Target, an HPt domain-containing protein from Saprospiraceae: MEPSIDLTYIRRMAYMDDLLMVELLQNWVFDVNERIIFMEQAIQNNKSHHFFKIIHEIKTSFLIIGSGHGLKYCEFLMLNLSNGETLTHQDILKLKDIYTEIVQTIAIQKLNLKLI

Starting minibinder, 67 residues: YPTFREIYLKYMGIVGALSKEEALAFLEAKEKETKALYAPVKDEDTEEATQYRRILATIDIAFHKVN

The two are predicted to dock like this:
């Protein structure tokens, strides 16, 4: 039941600097949360022309954190949008579940990093 | 020195206001500029070297988001 993330890219960008690693991970958490909130608002306000772009942005974030599960789910949503379907609250709940599992994994990774 | 999130939001704001082609050109130019400016100190264990890495990480992420 461990969420599958791969921190290879983030670690490379951090140049093995543990402080920057923590900063990148924390920024990821805040940034994706803001994207999800923006998506919820777009659904509430029926701004369907924003849906594809917002999902694409979240997909890129899953790519950066190395979440295959999140990446595939975003691709599924983008395919549905391309086929004329819309985004529902249930779709966002699933996205939030994936996000929450990654946040828990990130919290564990941050505890394992020594900060000086 | 600004925090990583401050740098990140600055760059996302700039590239968000540009066309794809303009954003890619901006990021490429900024990458070259940053590497040249920080070349003397990039390998040190200092705040300045950390700032260099923050800027480069931001640019790399921005490239992914623009493409």

The site on the target is mostly helical. It combines nonpolar and aromatic residues (Tyr9, Met13, Leu20, Leu24, Phe30, Ile64) with acidic ones (Glu23, Asp31, Glu34), and a loop adds Tyr15 and Asp17. The binder meets it with Phe4, Arg5 and Tyr8 on helix 1, and Arg53, Arg54, Asp60, Ile61, His64 and Lys65 on helix 3.

All structures and effects here come from computation, not from experiment. Each design mutates the parent sequence, meaning the best binder so far.

## Design 1: Tyr8Phe

Tyr8Phe, on helix 1, is predicted to leave stability about unchanged, so the parent sequence stays. The ring still lies against target Asn27 and Asp31 but loses its hydrogen bond to Asp31, suggesting that the hydroxyl adds little.

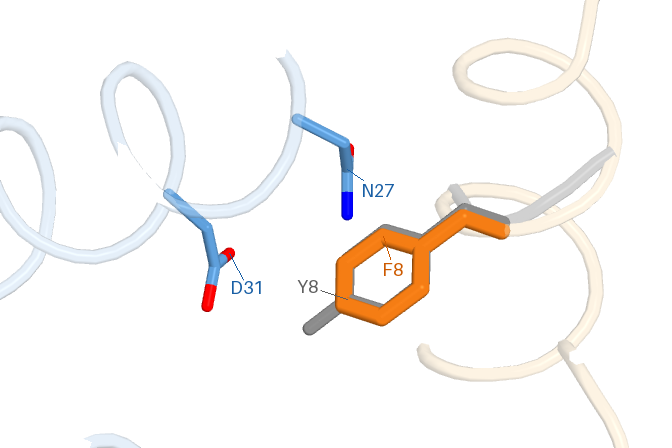
Tyr8Phe beside target Asn27 and Asp31, with the old side chain gray, the new one orange and target residues blue. In every panel, a dashed line is a polar contact in that particular model; some don't hold up in repeat predictions, and the text doesn't count them.

## Design 2: Asp60Pro

Asp60Pro is predicted to destabilize the complex greatly. Binder Asp60 hydrogen-bonds to target Tyr9 and touches Met13, whereas the mutant has no reliable binding geometry. Proline removes the carboxylate and lacks a backbone NH, so it probably also distorts helix 3.

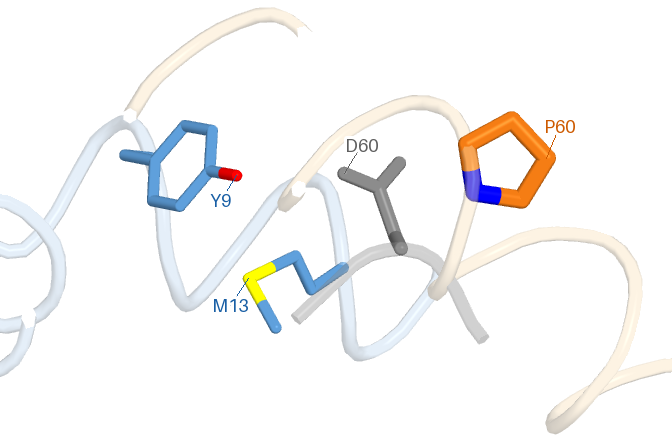
Asp60Pro with target Tyr9 and Met13.

## Design 3: Ala57Ile

Ala57Ile, on helix 3, makes little difference to predicted stability and is not kept. Alanine only grazes target Met13 and Leu24, while isoleucine rests against both and Tyr15. Losses elsewhere, including the salt bridge from binder Arg53 to target Asp17, may offset the added packing.

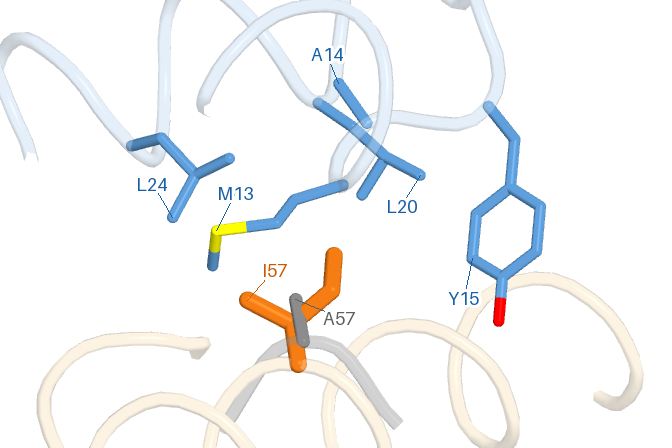
Ala57Ile among target Met13, Tyr15, Leu20 and Leu24.

## Design 4: Ile61Phe

Strong destabilization is predicted for Ile61Phe. Isoleucine sits against target Met13, but with phenylalanine the binder cannot be placed with confidence. The rigid ring may be too bulky here.

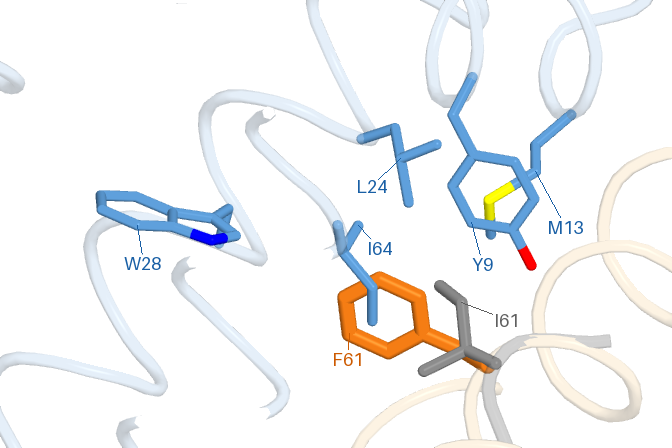
Ile61Phe near target Tyr9, Met13, Trp28 and Ile64.

## Design 5: Ala57Phe/Asp60Trp

Ala57Phe/Asp60Trp is predicted to destabilize the complex severely. No dependable arrangement emerges. Both original residues lie by target Met13, where large rings could crowd each other, and the carboxylate that bonds to target Tyr9 is gone. Either mutation could be responsible.

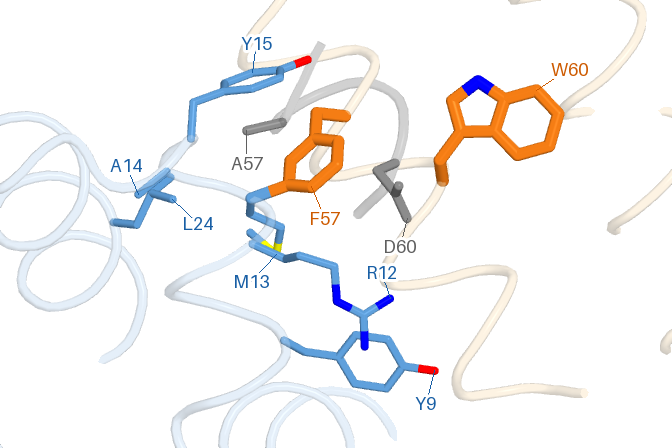
Ala57Phe/Asp60Trp with target Tyr9, Met13, Tyr15 and Leu24.

## Design 6: Ile61Leu

Ile61Leu is predicted to be roughly neutral and is not carried forward. Leucine keeps the contact with target Met13 and also reaches Ile64. Unlike phenylalanine, it preserves the size and aliphatic character of isoleucine, which may explain the tolerance.

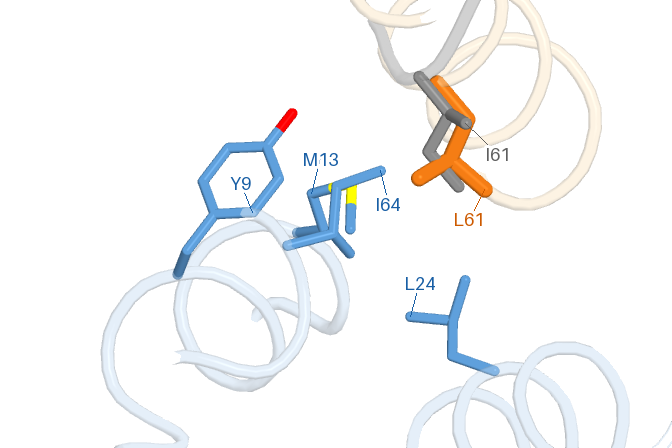
Ile61Leu beside target Met13 and Ile64.

## Design 7: Phe4Ala/Arg5His

Phe4Ala/Arg5His is predicted to destabilize the complex. Binder Phe4 covers target Leu20, Glu23, Leu24 and Asn27, whereas alanine offers only a backbone hydrogen bond to Glu23. Histidine retains arginine's contacts with target Asn27 and Phe30 but not its salt bridges to Asp31 and Glu34. Lost packing and lost charge may both contribute.

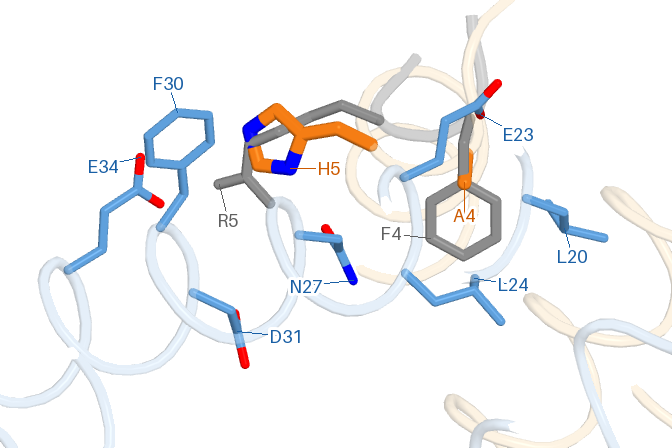
Phe4Ala/Arg5His with target Leu20, Glu23, Leu24, Asn27, Asp31 and Glu34.

## Design 8: Arg5Ser/Arg53His

For Arg5Ser/Arg53His, the predicted destabilization is large. Serine makes no lasting contact with the target, and histidine stays against target Tyr15 without the salt bridge to Asp17. The likely cost is the removal of positive charge opposite two separate acidic patches.

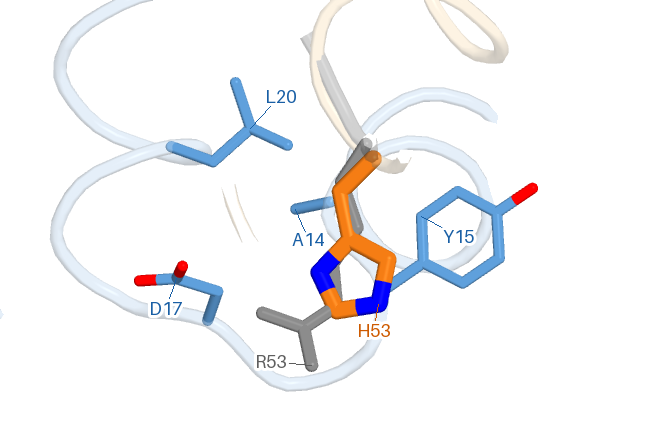
Arg53His beside target Tyr15 and Asp17.

## Design 9: Arg5Met/Ala57Val

Arg5Met/Ala57Val is predicted to destabilize the complex. Methionine lies along target Asn27 and Phe30 but gives up arginine's hydrogen bond and salt bridges. Valine gains packing against target Met13, Leu20 and Leu24, apparently too little to compensate.

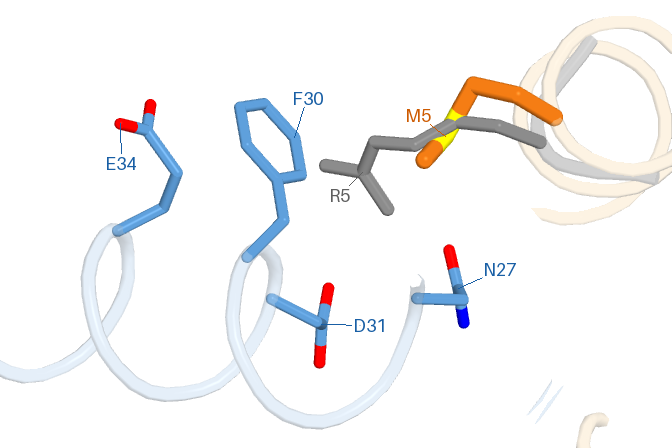
Arg5Met with target Asn27, Phe30, Asp31 and Glu34.

## Design 10: Tyr8Trp/Arg53Asn

Together, Tyr8Trp/Arg53Asn are predicted to destabilize the complex greatly. The modelled binding is too uncertain to assign new contacts. Tryptophan may fit poorly against target Asn27 and Asp31, and neutral asparagine cannot form a salt bridge with target Asp17, but these effects cannot be separated.

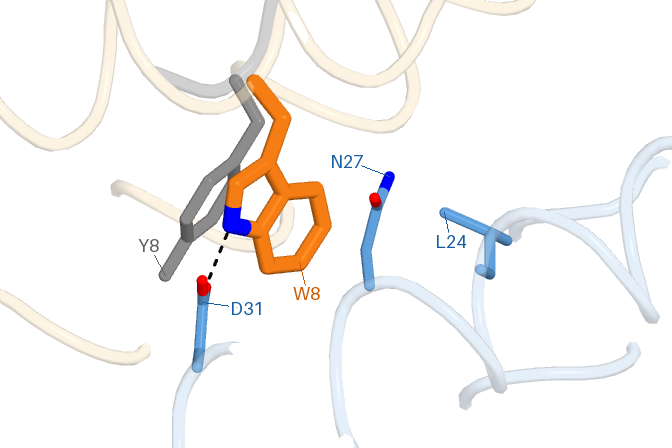
Tyr8Trp near target Leu24, Asn27 and Asp31.

## Design 11: Arg53Trp

Arg53Trp is predicted to be strongly destabilizing. Arginine both leans on target Tyr15 and pairs with Asp17, while the mutant finds no convincing placement. This loop seems to favor a long, flexible cation over aromatic bulk.

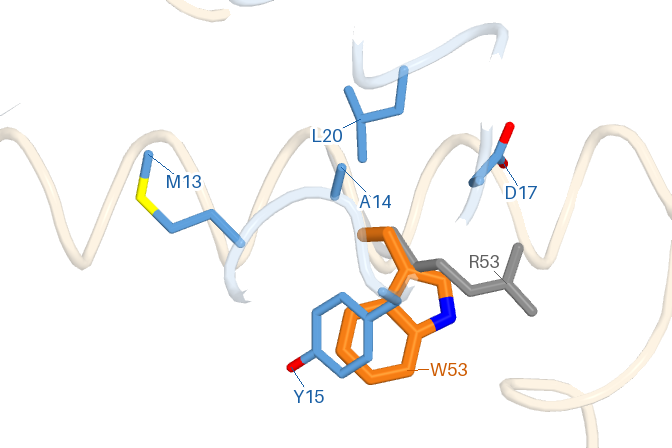
Arg53Trp laid onto the parent sequence's pose, near target Tyr15 and Asp17.

## Design 12: Thr50Arg/Ile59Val

Thr50Arg/Ile59Val, on helix 3, is predicted to stabilize the complex, and both mutations enter the parent sequence. Threonine hardly reaches target Asp17, whereas arginine forms a salt bridge with it and rests on target Leu19. Binder Leu56 also gains contact with target Tyr15. Position 59 makes no persistent target contact before or after, so Arg50 is the likelier cause, although neither mutation is tested alone.

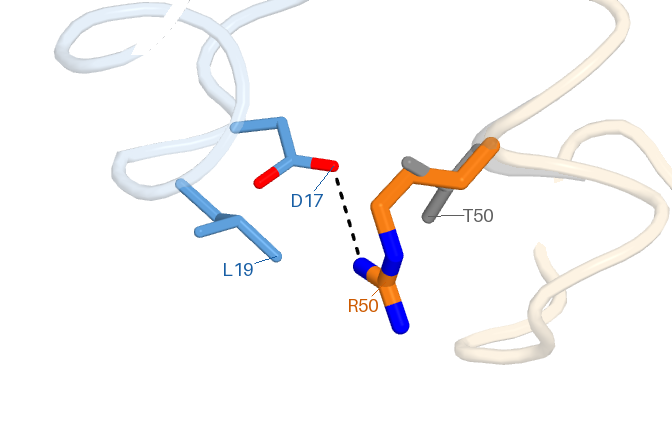
Thr50Arg with target Asp17 and Leu19.

## Design 13: Ala57Ser

With Ala57Ser, predicted stability stays about the same, and alanine is retained. Serine turns a glancing contact with target Met13 into a hydrogen bond to its backbone. That bond may only repay the cost of taking the hydroxyl out of water.

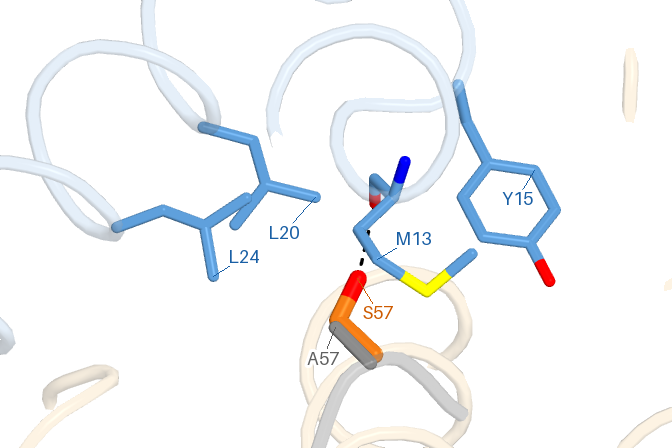
Ala57Ser among target Met13, Tyr15, Leu20 and Leu24.

## Design 14: Arg50Glu

Arg50Glu is predicted to destabilize the complex sharply. The arginine that engages target Asp17 and Leu19 is gone, and no trustworthy bound structure results. Repulsion between glutamate and Asp17 is a plausible reason.

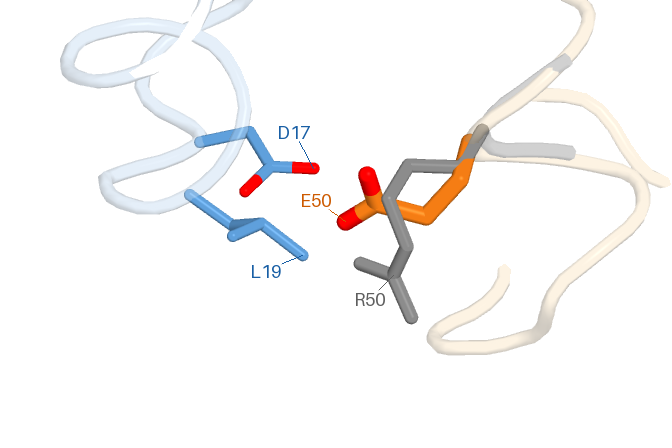
Arg50Glu laid onto the parent sequence's pose, beside target Asp17 and Leu19.

## Design 15: Tyr8Phe/Ile61Phe

A large destabilization is predicted for Tyr8Phe/Ile61Phe. Binder Ile61 touches target Ile64 in this parent sequence, and phenylalanine adds Met13 and Trp28. However, binder position 8 loses its hydrogen bond to target Asp31, and binder Arg5 loses its salt bridges. Designs 1 and 4 point to Ile61Phe as the main cause, perhaps because the ring shifts the binder.

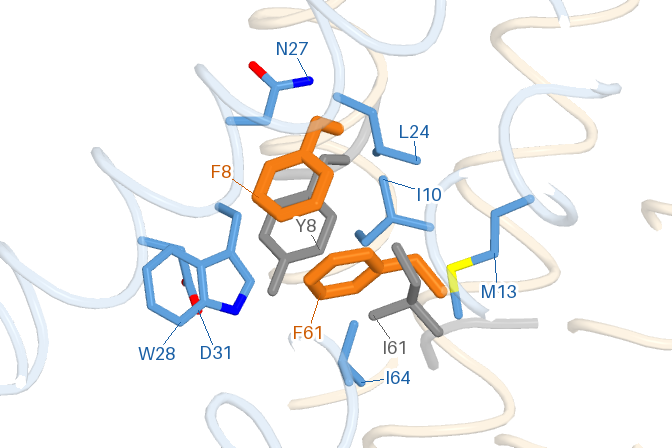
Tyr8Phe/Ile61Phe with target Met13, Asn27, Trp28, Asp31 and Ile64.

## Design 16: Arg5Asn

Arg5Asn is predicted to destabilize the complex. Asparagine preserves the hydrogen bond to target Asn27 but loses the packing against Phe30 and the salt bridges to Asp31 and Glu34. This single mutation supports what the paired ones suggest: position 5 benefits from both reach and positive charge.

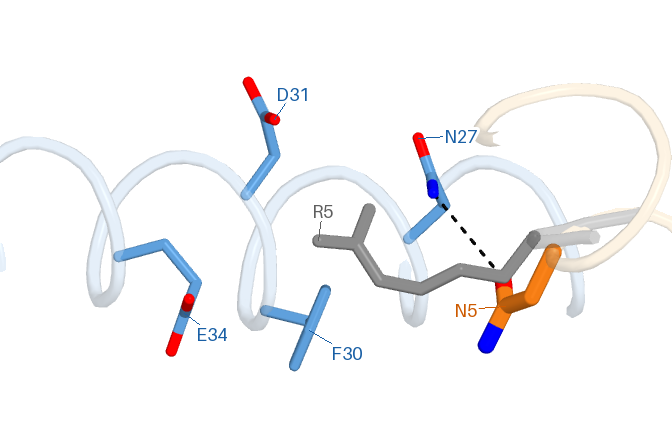
Arg5Asn with target Asn27, Phe30, Asp31 and Glu34.

## Design 17: Lys65Phe

Lys65Phe, near the end of helix 3, is predicted to stabilize the complex and is kept. Lysine forms a salt bridge with target Asp31 and a hydrogen bond to Ser61. Phenylalanine instead nestles against target Arg35, Glu57, Thr60 and Ile64. Even charged side chains offer carbon surface to a ring, and burying it may outweigh the lost polar bonds, especially as binder Arg5 still pairs with target Asp31.

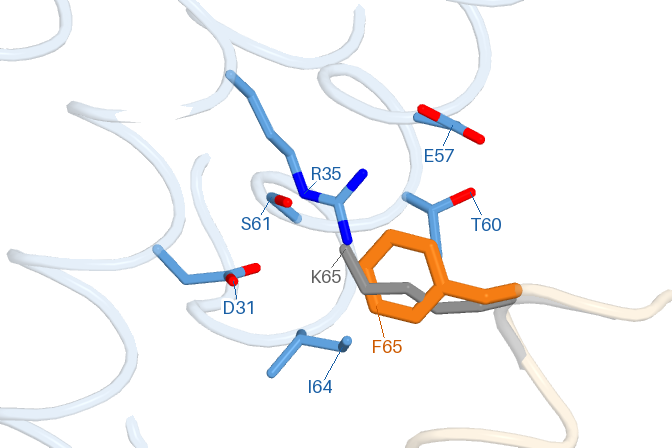
Lys65Phe among target Asp31, Arg35, Glu57, Thr60, Ser61 and Ile64.

## What the predictions favor

The best design carries Thr50Arg/Ile59Val/Lys65Phe and is predicted to form a much more stable complex than the starting binder.

Final sequence: YPTFREIYLKYMGIVGALSKEEALAFLEAKEKETKALYAPVKDEDTEEARQYRRILATVDIAFHFVN

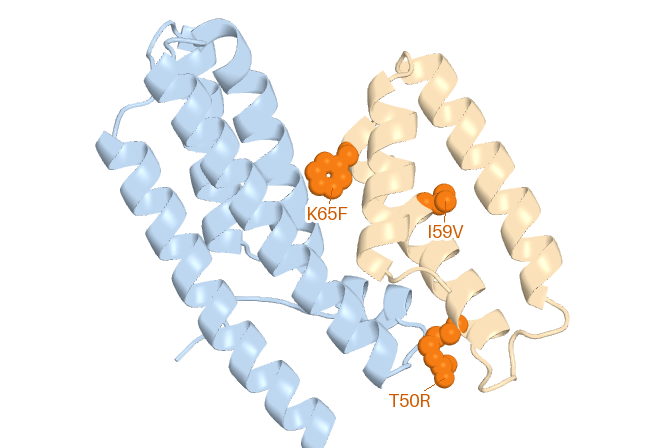
The final complex, with the target pale blue, the binder pale orange and side chains that differ from the start as orange spheres.

The predictions favor long, positive side chains opposite the target's acids: binder Arg5 against target Asp31 and Glu34, and binder Arg50 and Arg53 against target Asp17. Binder Arg54 pairs with target Glu23 and binder His64 bonds to target Tyr9, though neither is tested by mutation.

Aromatic rings at binder positions 4, 8 and 65 supply packing, with tyrosine or phenylalanine serving about equally at 8; Phe4 is never tested alone. Near target Tyr9 and Met13, the predictions favor keeping binder Asp60, with isoleucine or leucine at 61. Position 57 accepts alanine, serine or isoleucine without clear preference.

They disfavor replacing the arginine at 5 or 53, an acid at 50, proline at 60, phenylalanine at 61, and large rings at 57 and 60 together. Added packing appears to pay only when the arginine salt bridges stay intact.